# Side-chain substitutions in a minibinder against an anti-sigma factor antagonist

The target was an anti-sigma factor antagonist from Bacillaceae. Its binding site was a largely helical surface on which hydrophobic side chains lay among polar and charged ones.

Target sequence: MEMRQGAICTLTWTEDITLNNVESFRQALEQLLTERADQLIVNMEAVSYINSAGLGMIADSVMAARARQKELVVAGVKGSLAEIFHIVKFSSFIKLFATEKEAIDYFSGE

Starting minibinder, 83 residues: SNFLNGLTPKEQVQALEAALKKELGDKYSEVEGEVRKLAEETGVEDKESFLKYLSRVMDWAEKNGNEDAMGVVIKFFVAVLFN

In silico complex, binder last:
Amino acid sequence: MEMRQGAICTLTWTEDITLNNVESFRQALEQLLTERADQLIVNMEAVSYINSAGLGMIADSVMAARARQKELVVAGVKGSLAEIFHIVKFSSFIKLFATEKEAIDYFSGE
Amino acid sequence: SNFLNGLTPKEQVQALEAALKKELGDKYSEVEGEVRKLAEETGVEDKESFLKYLSRVMDWAEKNGNEDAMGVVIKFFVAVLFN
């Protein structure tokens, strides 16, 4: 995992999310939520699969961000990952982007 | 395993109502009537009708800008669809 700070804080996750690492994913999301930036990105461009626990953790993190007056978006949502997110209605709940660049552009308003 | 396993359709509706009340606190009174009305109108009796009910609650929550309610409904979609 990698986390970058600035006006936008990005957590980059590079492994499929499974029972073996989902607790580490939860801890990374919690760390992202504590960053000073109000505009948060979870970059999943290197991720092909997420289990139900990981989806639940993303939903919890989005709600926790909103409670703290922050916005969390997910980048790298394409292919099979996009299908998973669509089936569970995440597209109606949060902003999803195919790339981190698109997420950054969204937050920049430009 | 998920928190909906073994629940009857009525119990699943009650579980959603309880989760919404927990999340919204005092603001649950603002959505309670519509949530119950949608359950009655949908006639929840199986997985398919429960998903239809969830979709209608989601649509209503989105139209009313109730993002906390949307988050709760998402967790129920995950629970129903991913076991």
């Amino acid at each position: 995992m990698e986390m970058r700070q600035g006006a936008i804080c990005t957590l980059t996750w590079t492994e499929d999310i499974t029972l073996n690492n989902v607790e580490s994913f939860r801890q990374a999301l919690e760390q992202l939520l504590t960053e000073r930036a109000d505009q948060l990105i979870v970059n999943m461009e290197a991720v092909s699969y997420i289990n139900s626990a990981g989806l639940g953790m993303i939903a919890d993190s989005v709600m926790a961000a909103r409670a703290r007056q922050k916005e969390l978006v997910v980048a790298g949502v394409k292919g099979s990952l996009a299908e998973i997110f669509h089936i569970v209605k995440f597209s109606s709940f949060i902003k999803l982007f195919a790339t981190e660049k698109e997420a950054i552009d969204y937050f920049s308003g430009e | 395993s998920n928190f909906l396993n073994g629940l009857t359709p009525k119990e699943q509706v009650q579980a959603l109502e309880a989760a919404l009340k927990k999340e919204l606190g005092d603001k649950y009174s603002e959505v309670e009537g519509e949530v119950r009305k949608l359950a009655e109108e949908t006639g929840v009796e199986d997985k398919e009708s429960f998903l239809k009910y969830l979709s209608r609650v989601m649509d209503w929550a989105e139209k009313n800008g109730n993002e906390d309610a949307m988050g709760v409904v998402i967790k129920f979609f995950v629970a129903v669809l991913f076991n």

All structures and outcomes described here were computed from models of the interface, and none was measured. At the start, binder helix 4 made most of the contacts, from target Arg66 at one end to target Leu55 and Ile84 at the other, while helix 3 contributed Met58. Each step altered the parent sequence, meaning the best design up to that point.

## The hydrophobic face of helix 4

Phe82Arg was predicted to be damaging. The binder's phenylalanine had rested against target Ser52, Leu55, Ile84 and Val88, whereas the arginine variant could not be placed with confidence. A charged group probably suited this mostly nonpolar patch poorly.

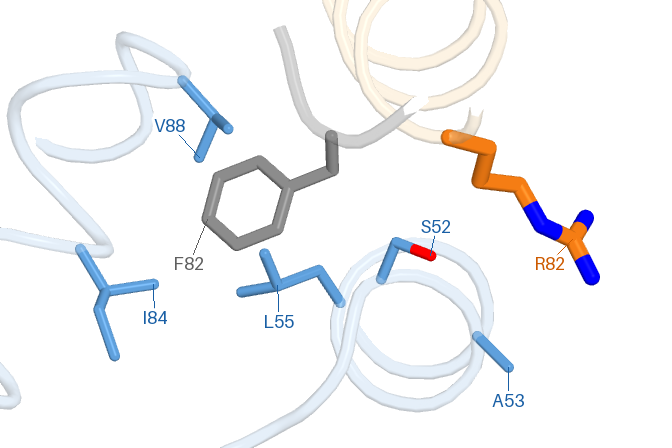
Phe82Arg near target Ser52, Leu55, Ile84 and Val88, with the old side chain in gray, the new one in orange and target residues in blue. In every panel, a dashed line is a polar contact in that particular model; the discussion ignores those that don't recur across predictions.

With Ile74Gln, the modelled interface deteriorated sharply. Binder Ile74 had nestled against target Lys89, Phe90 and Phe93, and no reliable arrangement emerged for glutamine. Burying an amide without hydrogen-bond partners is costly, which may explain the result beside two aromatic rings.

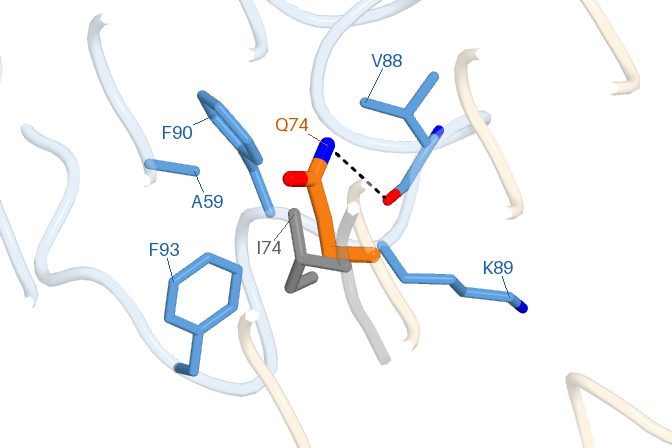
Ile74Gln with target Lys89, Phe90 and Phe93.

## Around target Ser92 and Met63

Glu62Lys was predicted to be tolerated, leaving the parent sequence unchanged. Both side chains only grazed target Ser92 from helix 3, so the sign of the charge seemed to matter little. Binder Met58 lost its packing against that serine at no evident cost.

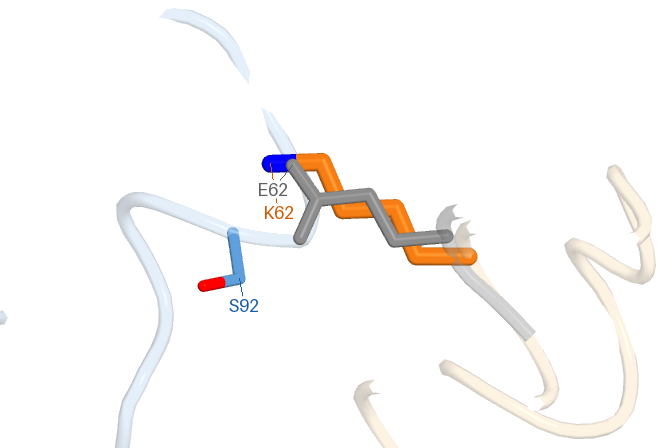
Glu62Lys beside target Ser92.

At the same position, Glu62Phe underperformed in silico. The glutamate had little contact to lose, and the variant's placement was uncertain, so contacts did not explain the result. Since either charge was accepted, this position may prefer a flexible polar residue to a ring.

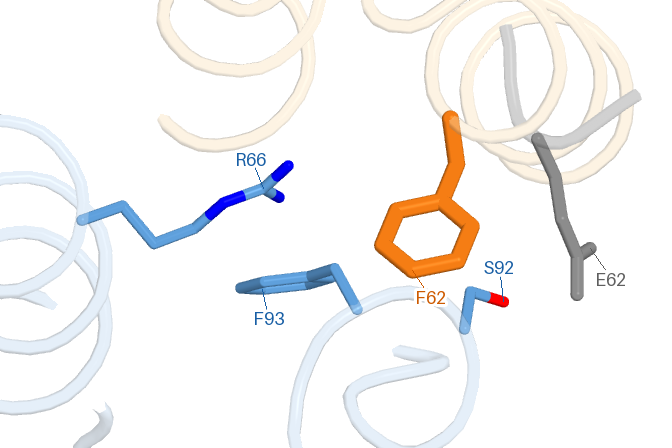
Glu62Phe with target Arg66, Ser92 and Phe93.

Met58Phe/Met70Gln/Gly71Lys/Phe77Lys was predicted to impair binding. In the parent sequence, both methionines lay against target Ser92 and Phe93, binder Gly71 skimmed target Met63 and Phe93, and binder Phe77 met target Val88 and Lys89. The variant gave no dependable model of the complex. Three new polar or charged side chains on the contact face were a plausible cause, but no single substitution could be blamed.

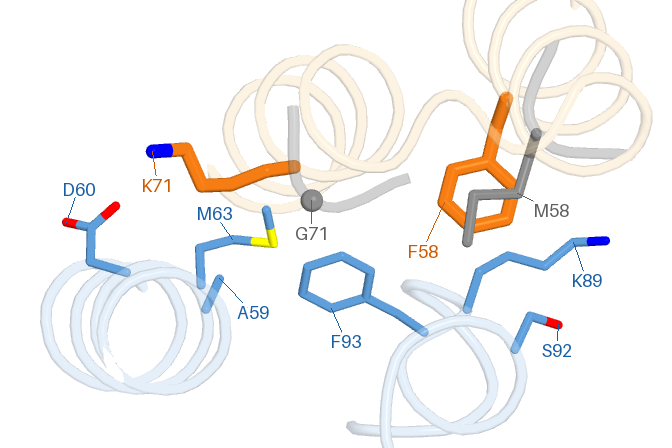
Gly71Lys and Met58Phe with target Met63, Lys89, Ser92 and Phe93.

The modelled interface deteriorated with Val72Trp. The binder's valine had made only glancing contact with target Met63, and the position of the tryptophan remained unresolved. Its bulk may have disturbed the fit of helix 4, although the contacts could not establish this.

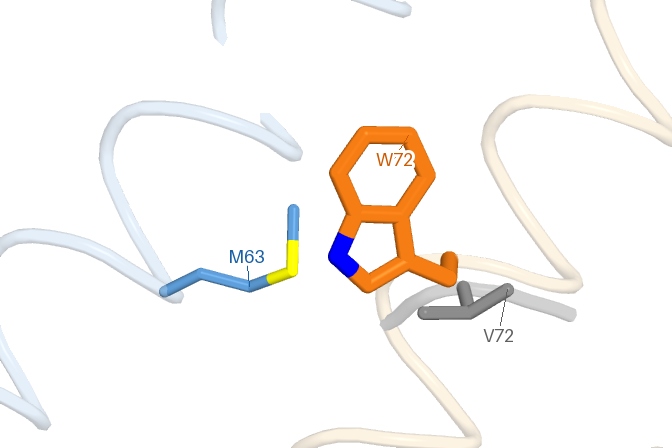
Val72Trp beside target Met63.

## The Leu55 patch and the surrounding surface

Val78Ile was predicted to be advantageous, and the variant became the parent sequence. Both residues packed against target Ser52, Leu55 and Val88. Isoleucine keeps valine's branching near the backbone and adds one carbon, so it probably filled the same space more completely.

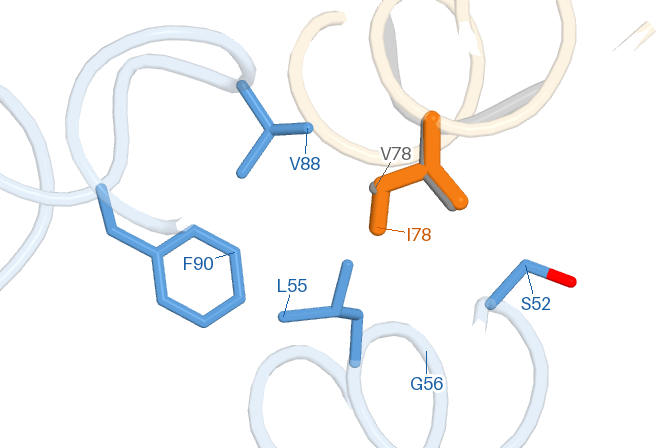
Val78Ile with target Ser52, Leu55 and Val88.

Ile78Trp was predicted to be severely damaging. Isoleucine's packing with target Ser52, Leu55 and Val88 gave way to a complex too uncertain to interpret. A space that accepted one extra carbon apparently could not accommodate a double ring.

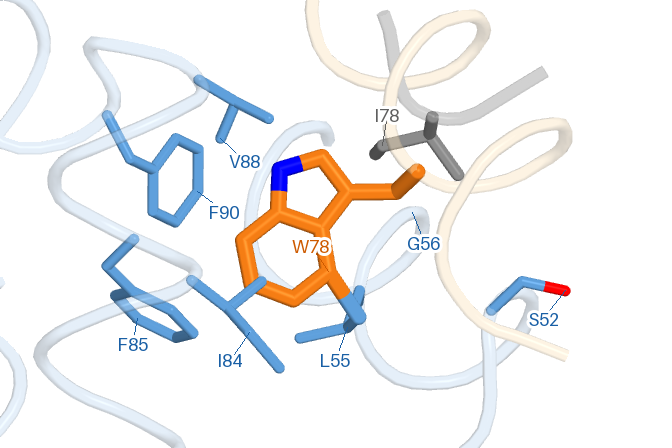
Ile78Trp with target Ser52, Leu55, Phe85, Val88 and Phe90.

Glu23Tyr, on binder helix 1, outperformed the parent sequence in silico and was carried forward. The glutamate had no consistent partner on the target, while tyrosine lay against target Met63. Aromatic rings pair well with methionine, and this added contact probably supplied the gain.

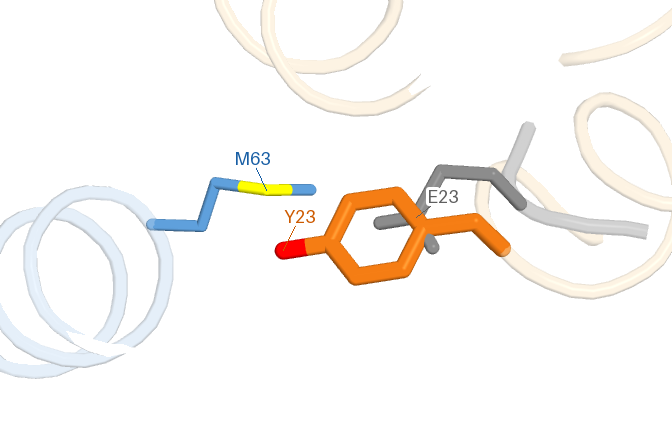
Glu23Tyr beside target Met63.

Gly71Leu/Lys75His/Ile78Asn/Phe82Val was predicted to impair binding greatly. Binder Leu71 reached target Ala59, Met63 and Phe93, where glycine had offered little. His75 met target Gly56 and replaced the salt bridge to target Asp60 with a hydrogen bond. Asn78 formed a backbone hydrogen bond with target Ser52 but lost target Val88 and Phe90, while Val82 gained target Asn51 and gave up Ile84, Ile87 and Val88.

Elsewhere, helix 3 gained contacts, but binder Tyr23 left target Met63 and binder Ile74 left target Lys89. Lost hydrophobic packing probably outweighed the additions, though this step could not separate the four effects.

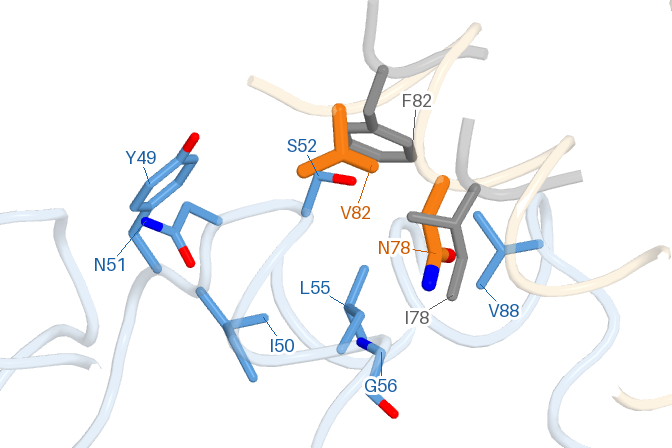
Phe82Val and Ile78Asn with target Asn51, Ser52, Leu55 and Val88.

Tyr23Val/Met58Glu/Glu67Gln/Phe82Asn underperformed by a wide margin in silico. In the parent sequence, Tyr23 touched target Met63, Met58 brushed target Lys89 and Ser92, Glu67 paired with target Arg66, and Phe82 covered the patch around target Leu55 and Ile84. No trustworthy binding geometry was obtained for the variant. A small amide at position 82 was one likely liability, consistent with the arginine result, but its share was unknown.

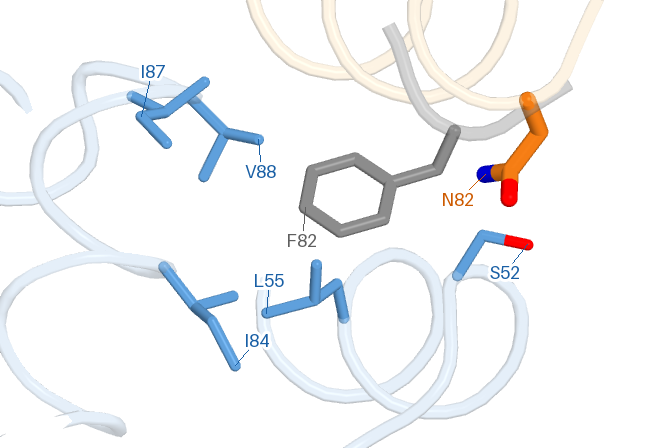
Phe82Asn with target Ser52, Leu55, Ile84, Ile87 and Val88.

Under Ile78Phe, the modelled interface deteriorated markedly. The ring kept target Leu55, Val88 and Phe90 and exchanged Ser52 for Phe85. Along helix 4, binder Ile74 and Phe77 lost target Lys89, and binder Phe82 lost target Val88. New helix 3 contacts, including a salt bridge from binder Asp59 to target Lys89, did not compensate. Like tryptophan, phenylalanine seemed too bulky to let the helix sit well.

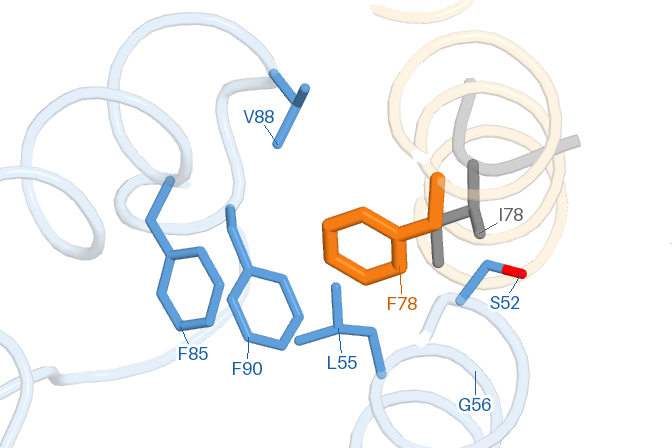
Ile78Phe with target Leu55, Phe85, Val88 and Phe90.

## Helix 3 and the flanks of helix 4

Met58Phe was predicted to improve binding and entered the parent sequence. Methionine had by then only light contact with target Lys89 and Ser92, whereas the ring packed against both, perhaps using the hydrocarbon stretch of the lysine. The same substitution had appeared in an unfavorable combination earlier, which showed how a group can conceal a useful member.

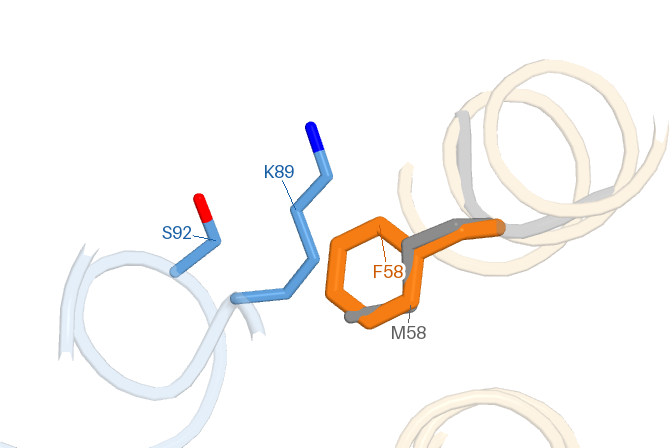
Met58Phe with target Lys89 and Ser92.

Leu81Ala made little difference in silico, and leucine was retained. Packing against target Ile87 dwindled to faint contact with Ile87 and Val88, while binder Phe82 traded target Val88 for Asn51. The leucine apparently contributed little despite touching the target.

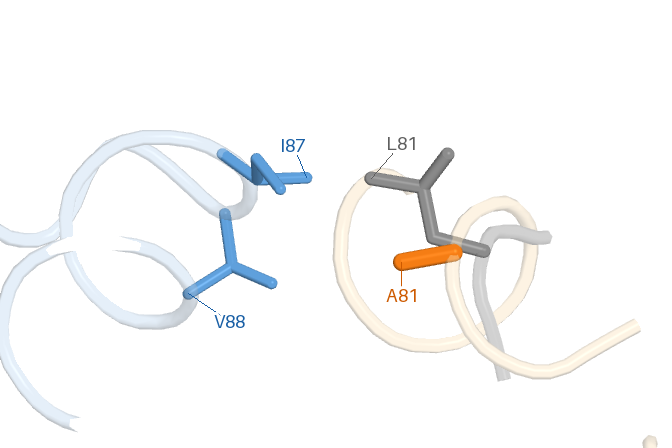
Leu81Ala with target Ile87 and Val88.

Glu67Gln was predicted to be tolerated and was not carried forward. Glutamine still leaned on target Arg66 but could not keep the salt bridge. Charge pairs exposed to water often yield little net energy, which may have been the case here.

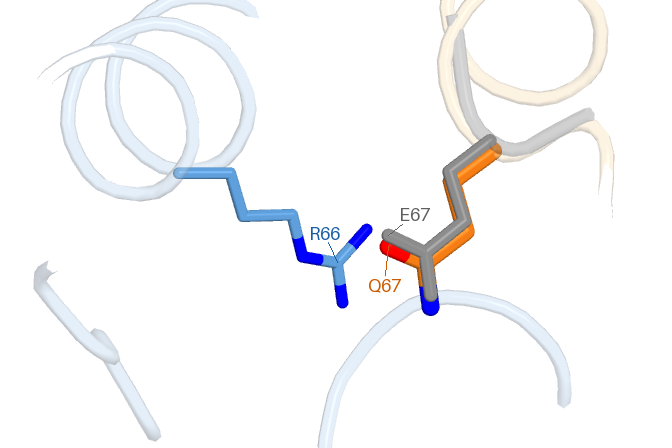
Glu67Gln beside target Arg66.

Phe58Trp underperformed the parent sequence in silico. The larger ring stayed on target Lys89 but exchanged target Ser92 for Phe93. Phenylalanine seemed to match this surface better than either the slimmer methionine or the broader tryptophan.

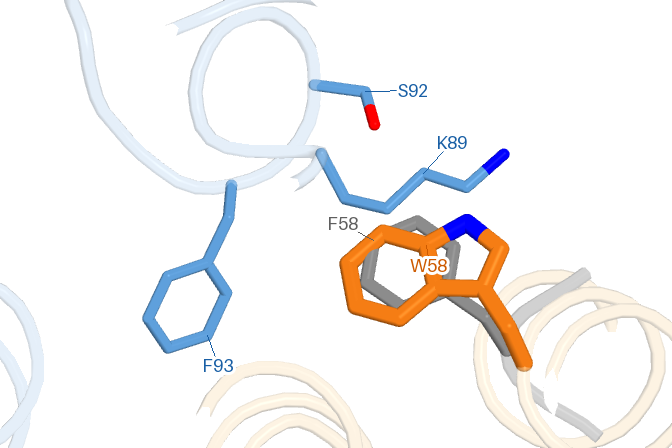
Phe58Trp with target Lys89, Ser92 and Phe93.

With Asp59Glu/Glu67Pro/Gly71Leu/Phe77Met, the modelled interface improved, and all four substitutions were kept. Binder Glu59 just reached target Lys89, where aspartate had made no steady contact. Pro67 gave up target Arg66 for Met63, and Leu71 replaced glycine's marginal contact with packing against target Ala59, Met63 and Phe93. Met77 kept target Lys89 and added Val88.

Meanwhile, binder Tyr23 lost target Met63, Ile74 lost target Lys89, and Phe82 exchanged target Val88 for Asn51. Fuller nonpolar coverage around target Met63 was a reasonable explanation, but the gain belonged to the set as a whole.

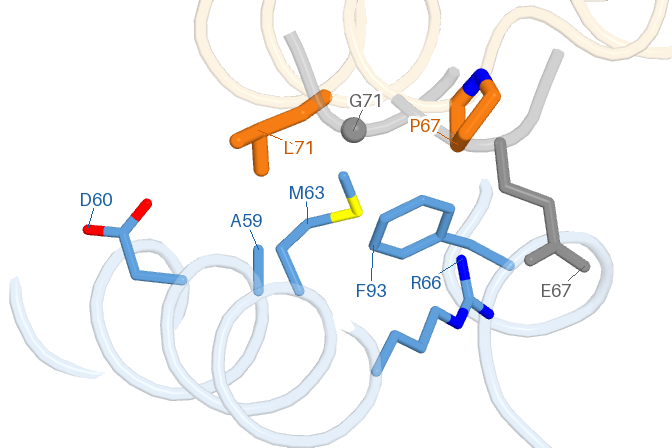
Gly71Leu and Glu67Pro with target Ala59, Met63, Arg66 and Phe93.

## The interface as a whole

The best design carried Glu23Tyr/Met58Phe/Asp59Glu/Glu67Pro/Gly71Leu/Phe77Met/Val78Ile. It far outperformed the starting minibinder in silico, and its interface was modelled with confidence.

Its sequence: SNFLNGLTPKEQVQALEAALKKYLGDKYSEVEGEVRKLAEETGVEDKESFLKYLSRVFEWAEKNGNPDAMLVVIKFMIAVLFN

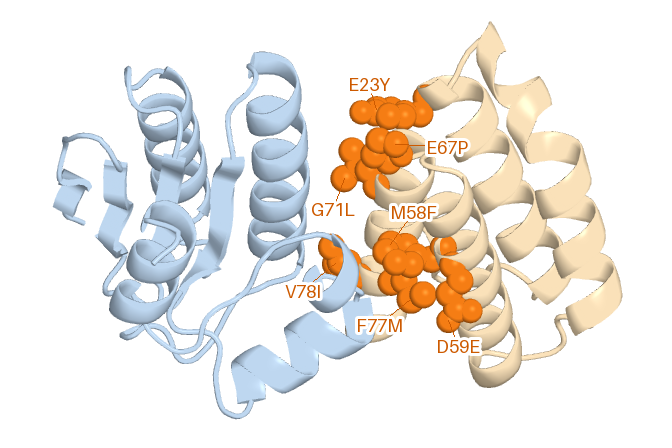
The final complex, with the target in pale blue, the binder in pale orange and side chains that differ from the start as orange spheres.

The predictions favored a closely fitted hydrophobic stripe along binder helix 4: isoleucine at 74 against target Phe90 and Phe93, isoleucine at 78 against target Leu55 and Val88, and phenylalanine at 82 beside target Ser52 and Leu55. On helix 3, they favored phenylalanine at 58 against target Lys89 and Ser92.

Binder Glu59, Pro67, Leu71 and Met77 were supported only as a group, and Tyr23 helped when introduced, although its contact did not persist. Binder Met70 remained against target Phe93, and Lys75 kept its salt bridge to target Asp60, but neither was varied alone. The binder's charge at 62 and 67 and its side-chain size at 81 appeared to matter little.

The models disfavored polar or charged replacements at binder positions 74 and 82, aromatic rings at 78, phenylalanine at 62, and tryptophan at 58 or 72. Added hydrophobic bulk was predicted to help only where the surface seemed to have room for it.